Client: The target is a STAS domain-containing protein from Mycobacteriaceae: MPCSVSTSPGDQAASPTISDGGVPSRLQLATEWHNTTDVRICAAGDFDMSTAREFSEYVFRRAGNCRRLILDLTQVTFFDCAGLSALYHIDERCRTAGVTWTIQPAHCVSRVVQLCDPSGGLPISPAGRFD

The starting nanobody is: QVQLVESGGGVVQPGRSLRLSCAASGFTISDYPVGWYRQAPGKQRELVARILAGSDFTNYADSVKGRFTISRDNSKNTMYLQMNSLKPEDTAVYYCAAFEAGGFLDEGDYWGQGTQVTVSS

Structure prediction before any mutation:
Amino acid sequence: MPCSVSTSPGDQAASPTISDGGVPSRLQLATEWHNTTDVRICAAGDFDMSTAREFSEYVFRRAGNCRRLILDLTQVTFFDCAGLSALYHIDERCRTAGVTWTIQPAHCVSRVVQLCDPSGGLPISPAGRFD
Amino acid sequence: QVQLVESGGGVVQPGRSLRLSCAASGFTISDYPVGWYRQAPGKQRELVARILAGSDFTNYADSVKGRFTISRDNSKNTMYLQMNSLKPEDTAVYYCAAFEAGGFLDEGDYWGQGTQVTVSS
């Protein structure tokens, strides 16, 4: 079940992500627990130098006590090497904590990873399924 | 102060058992995901077993499934690793660790000093 980072007028109110200083962030984030141990974190918008720290902190606040993590980046519209560095930092923490994780990429994310991650070490999975 | 102290390591023959203990102080062990890690000479540190906070979910490395059991005694604020049917490949320094769920990374992770386990004939 994919999570949504946009709000529908008739649904449960979801607060937009607010960056430091009270300004709406250019990266909107949402969390969807599939069960007590499996979590999907969705991102929409710009995942770059200005938002990468916010993203990492959001993930770390939720992923430390999970078995499986899916990062749903399919609604990311801009992604750069700062975003890539954030993914490597998440990889290190997941490895240390024993969290199994995957990345469901947008096209822009896939392109940067192909160009800048020659080792192919990030767990890219287009399917984005919990098994 | 937050501390994790391992005990119970030693030298044993193959096929024997050991029980490791990890006593926690300065925090409540049941509030954090906790686990055992090991590092053999010349190898990277690897996860052996972990147990999540707020659930009974446990996770084991494939190499130890069926032989090792992680447990937690909240009344003693202590985590255990029961290691049965020990093999020479289990020889390593064993560390306990606690990971802060939802905290900032820089202050949320705690490691013990390690205890040596040596399995040899």

How does it sit on the target?

Consultant: The predictions cannot place it reliably. Every structure here, like every gain, loss or neutral effect, is a computational estimate rather than a measurement. Numbering runs sequentially along each chain, without an antibody scheme.

Client: If we make A53T in the binder's CDR2, do we lose affinity?

Consultant: Yes, predicted affinity falls. Neither version has a dependable pose, so contacts cannot say why. We keep the starting design.

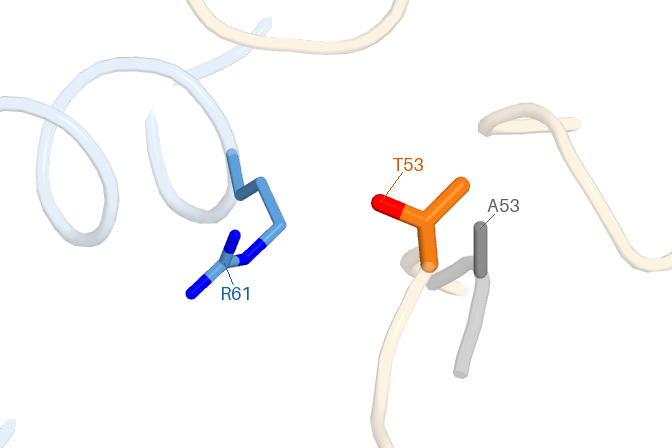
A53T near target R61, with the old binder laid onto the new pose, the old side chain gray, the new orange and the target blue. In every panel, a dashed line is a polar contact in that particular model; only those that persist from model to model count as bonds in the text.

Client: Does F99S, in CDR3, tend to improve or spoil binding?

Consultant: It improves predicted binding and becomes the best design so far. The binder now has a defined pose, although its S99 makes no lasting target contact. Perhaps the bulky phenylalanine keeps CDR3 from adopting a suitable shape.

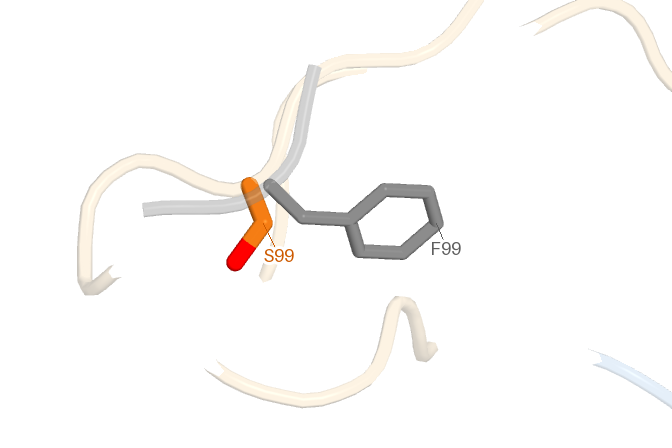
F99S, with the old binder laid onto the new pose and no target residue close enough to draw.

Client: Does P33A, in CDR1, weaken or strengthen the association?

Consultant: P33 grazes target G64 and N65, and the substitution is predicted to do neither. Alanine brushes only N65, and binder F104 loses its contact with target V99. The proline seems dispensable, but stays.

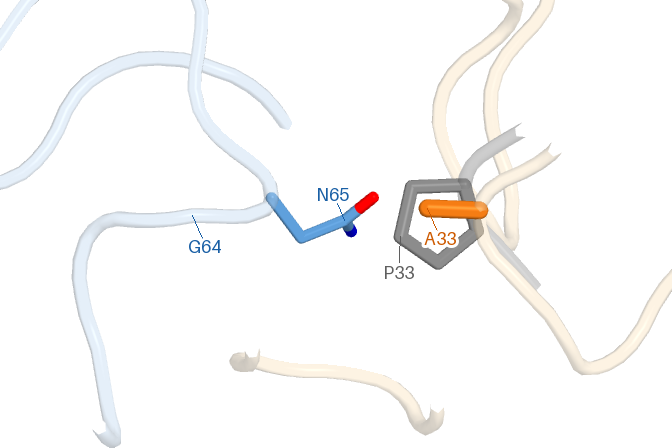
P33A beside target G64 and N65.

Client: Would F57Q/L105E/D106E be a step backward?

Consultant: F57 in CDR2 rests against target R67, while L105 and D106 in CDR3 skim target R93. Yes, modelled binding worsens greatly, leaving no reliable pose. Trading two hydrophobic side chains for polar ones may hurt, but the three effects cannot be separated.

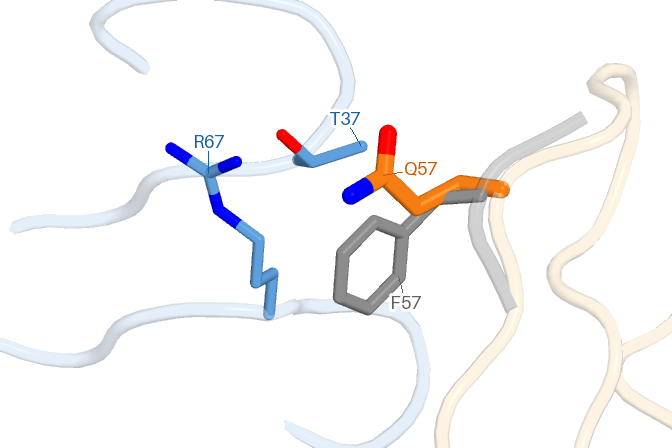
F57Q laid onto the earlier pose, near target T37 and R67.

Client: If we make R50Y/L52Q/F104I, do we lose affinity?

Consultant: In CDR2, R50 hydrogen-bonds to the target backbone at C66, A97 and G98, and L52 lies against target T37, N65 and C66. In CDR3, F104 nestles among target F60, A63, R93, C94, A97 and V99. Yes, predicted affinity falls sharply, and the placement becomes uncertain. Three well-connected side chains change together, so any could be responsible.

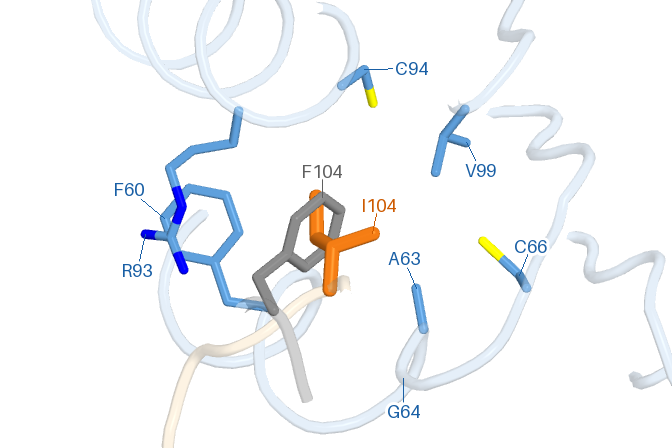
F104I among target F60, A63, G64, C66, R93, C94 and V99.

Client: Does G108A, in CDR3, improve binding or spoil it?

Consultant: G108 has no persistent target contact. The substitution greatly improves predicted binding, and joins F99S in the best design so far. Alanine makes no steady contact either, but binder Y37, in the framework, gains a hydrogen bond to the backbone of target T96. Binder F104 and D106 also settle against target V59 and R93, respectively. Alanine is less flexible than glycine and may steady the loop.

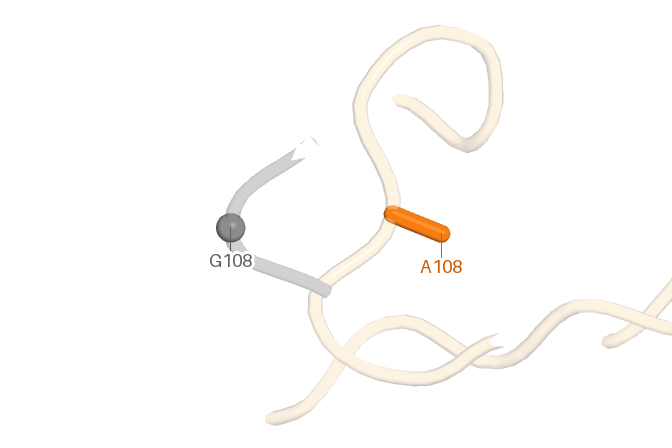
G108A, with the old binder laid onto the new pose and no target residue within drawing range.

Client: Does the F104D mutant weaken or strengthen the association?

Consultant: F104 now touches target V59, F60, A63, G64, R93, C94, A97 and V99, and shares a backbone hydrogen bond with F60. The modelled association is far weaker, with no trustworthy pose. This largely nonpolar site spanning two helices probably suits an aromatic ring much better than a small, charged aspartate, which is costly to bury.

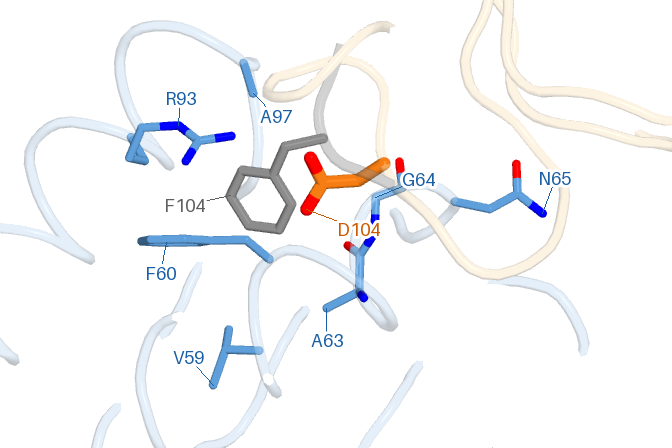
F104D laid onto the earlier pose, among target V59, F60, A63, G64, N65, R93 and A97.

Client: Would G102S/L105Y/E107M set this binder back?

Consultant: All are in CDR3. G102 forms backbone-to-backbone hydrogen bonds with target G64 and N65, L105 grazes target A97, and E107 leans on target R93. Yes, expected binding is much worse, and the mutant cannot be placed reliably. Serine might crowd the close backbone approach, and methionine removes a negative charge beside an arginine, but no substitution is isolated.

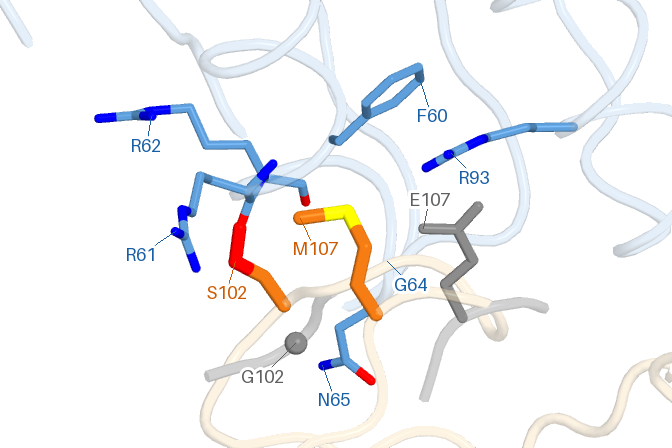
G102S and E107M with target F60, R61, R62, G64, N65 and R93.

Client: If we make P33A/V34M/A101E, do we lose affinity?

Consultant: In CDR1, P33 now rests on target N65 and V34 has no stable target contact. In CDR3, A101 brushes target R61. No, we gain predicted affinity, and all three enter the best design so far. A33 only grazes N65, M34 has no steady partner on the target, and E101 just reaches R61. Glutamate may offer some attraction to that arginine, but the contacts do not explain the gain or assign credit.

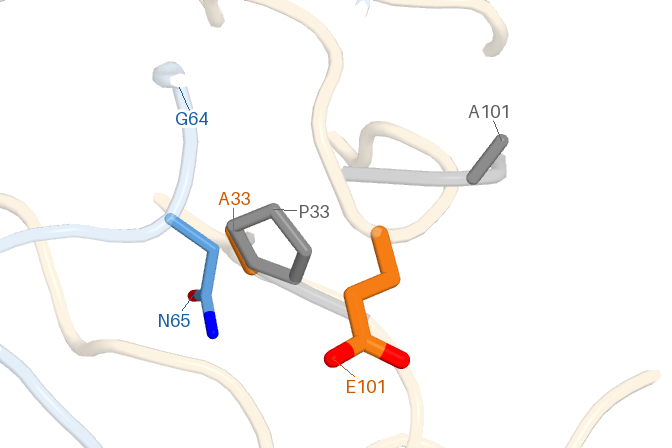
P33A and A101E with target G64 and N65.

Client: Is F57Y likely to improve or spoil binding?

Consultant: F57 lies against target R67, and in the predictions the substitution seems to do neither. Tyrosine keeps that contact, suggesting either aromatic ring can lie along the arginine. We retain phenylalanine.

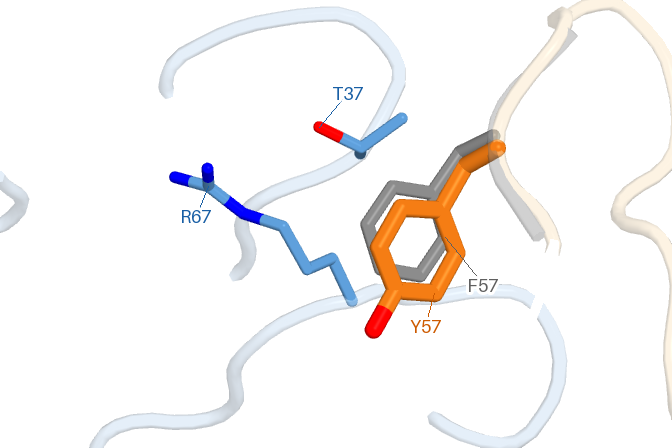
F57Y beside target T37 and R67.

Client: Does A53S/F104G/E107D weaken or strengthen the association?

Consultant: A53 hydrogen-bonds through its backbone to target N65, F104 occupies the nonpolar site, and E107 meets target R93. The predicted association weakens severely, and no clear pose remains. Losing the ring is a plausible cause, given F104D, though the other substitutions may contribute.

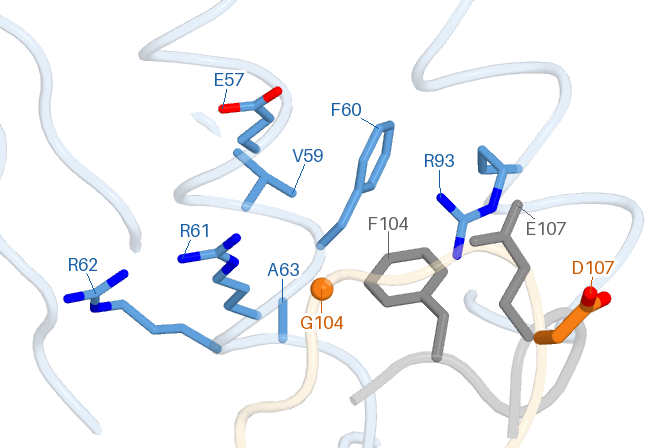
F104G and E107D laid onto the earlier pose, near target residues including V59, F60, A63 and R93.

Client: Would D106P be a step backward?

Consultant: D106 sits against target R93, T96 and A97 and forms a salt bridge with R93. Yes, computed binding worsens drastically, without a dependable pose. Proline cannot form that bridge and also restricts the backbone, and either effect could matter.

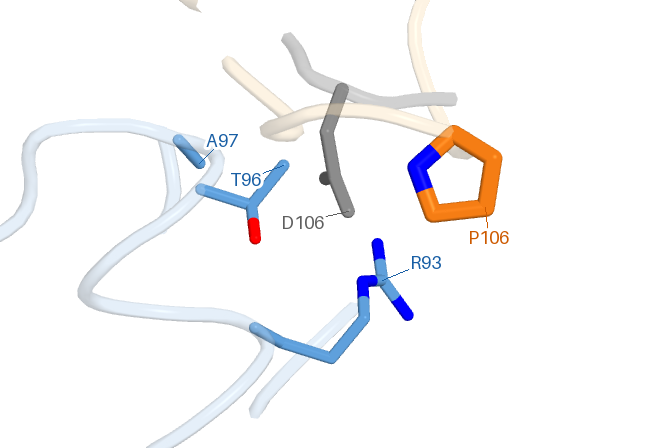
D106P laid onto the earlier pose, beside target R93, T96 and A97.

Client: If we make S99N in the binder, do we lose affinity?

Consultant: S99 has no lasting target contact. Yes, predicted affinity falls steeply, and the pose becomes uncertain. Serine fares better than both asparagine and phenylalanine, so space at the base of CDR3 may be tight, though target contacts offer no explanation.

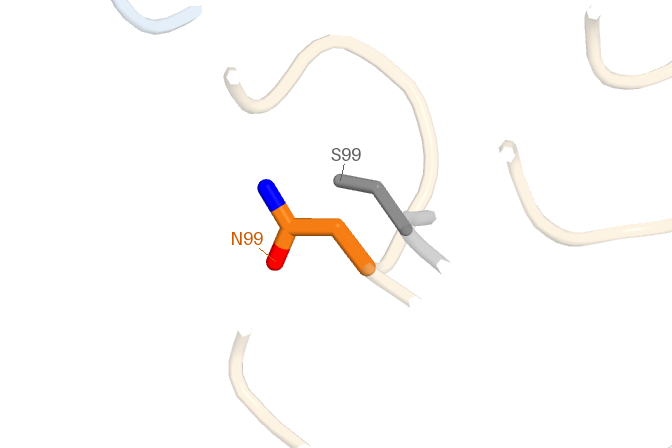
S99N, with no target residue near enough to draw.

Client: Does S55G, in CDR2, tend to help or spoil binding?

Consultant: S55 only brushes target T37. The substitution badly spoils modelled binding, leaving no reliable placement. So light a contact hardly explains that; glycine may instead loosen CDR2.

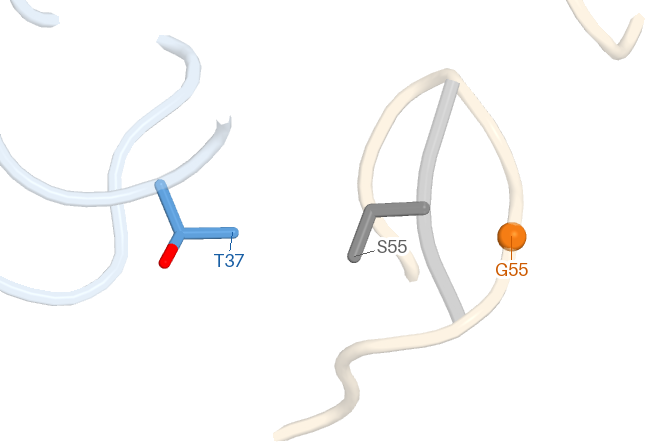
S55G laid onto the earlier pose, near target T37.

Client: Does E107D alone weaken or strengthen the association?

Consultant: E107 rests against target R93, and the substitution is predicted to do neither. The shorter aspartate just reaches R93 but keeps the charge, which may suffice. This suggests that A53S/F104G/E107D suffers mainly from one or both of its other substitutions. Glutamate stays.

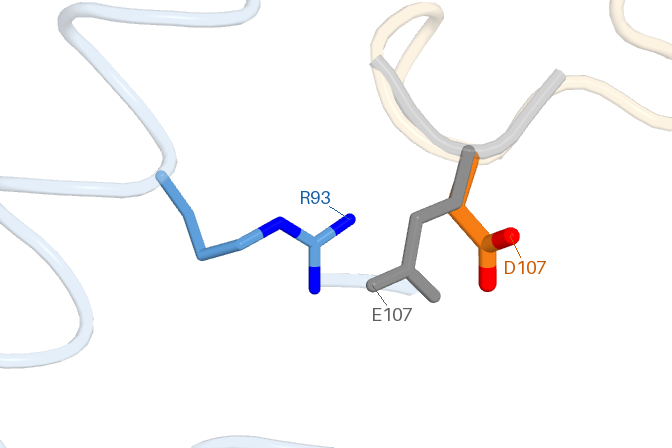
E107D beside target R93.

Client: Would G103M, in CDR3, be a step backward?

Consultant: G103 lightly touches target F60, R61 and G64. Yes, expected binding is far worse, with no settled pose. There may be little room for a side chain, or the loop may need a bend that favors glycine.

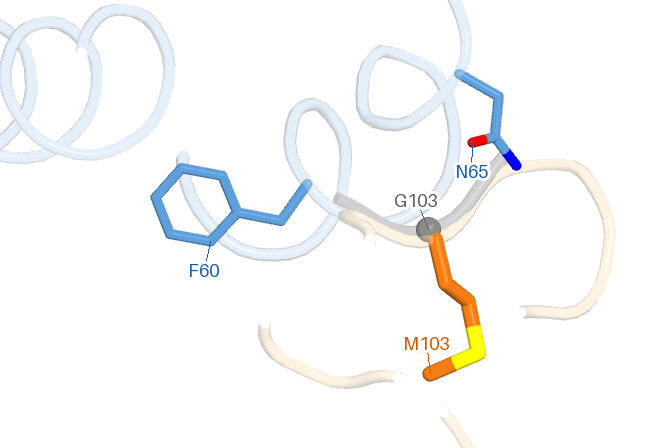
G103M near target F60 and N65.

Client: If we make G54D/S55G/E101Y, do we lose affinity?

Consultant: G54 in CDR2 has no steady target contact, S55 skims target T37, and E101 grazes target R61. Yes, predicted affinity drops heavily, and the placement is unclear. S55G causes a large predicted loss alone, so the other two cannot be judged.

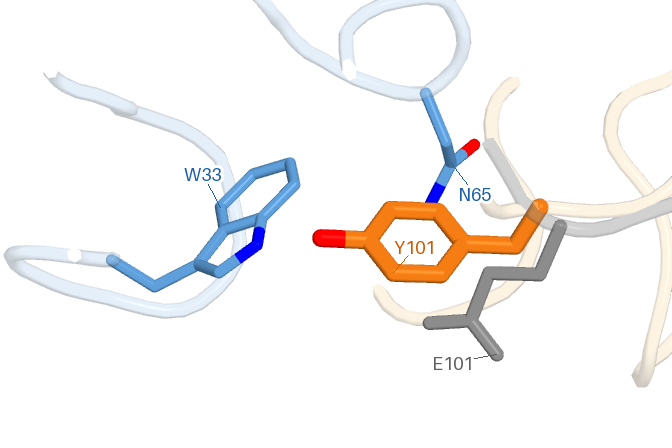
E101Y laid onto the earlier pose, near target W33 and N65.

Client: Which design ranks highest overall?

Consultant: The P33A/V34M/F99S/A101E/G108A mutant, which has a confidently modelled interface and is predicted to bind far better than the start: QVQLVESGGGVVQPGRSLRLSCAASGFTISDYAMGWYRQAPGKQRELVARILAGSDFTNYADSVKGRFTISRDNSKNTMYLQMNSLKPEDTAVYYCAASEEGGFLDEADYWGQGTQVTVSS

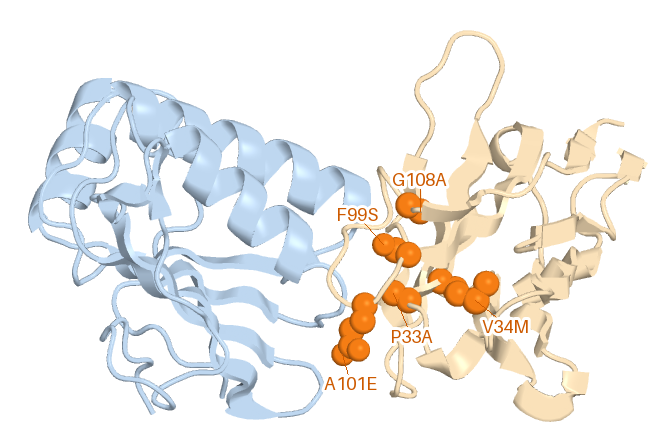
The final complex, with the target pale blue, the binder pale orange and the side chains that differ from the start as orange spheres.

Client: What does this target want from a binder?

Consultant: The predictions favor a CDR3 that sets a large hydrophobic ring, F104, between the target helices carrying F60 and R93. They favor glycines just before it, with G102 bonding to the target backbone from R62 to G64, and acidic side chains facing target R93: aspartate at binder position 106, and either aspartate or glutamate at 107.

In CDR2, they favor phenylalanine or tyrosine at 57 against target R67, while L52 and the backbone of A53 meet the target loop around N65. Binder R50, N59 and framework Y37 add hydrogen bonds to the target backbone, although their individual worth is untested.

Away from direct contact, the predictions favor serine at binder position 99 and alanine at 108, probably for loop shape. They argue against charge or loss of the ring at 104, bulk at 99 or 103, proline at 106, threonine at 53 and glycine at 55.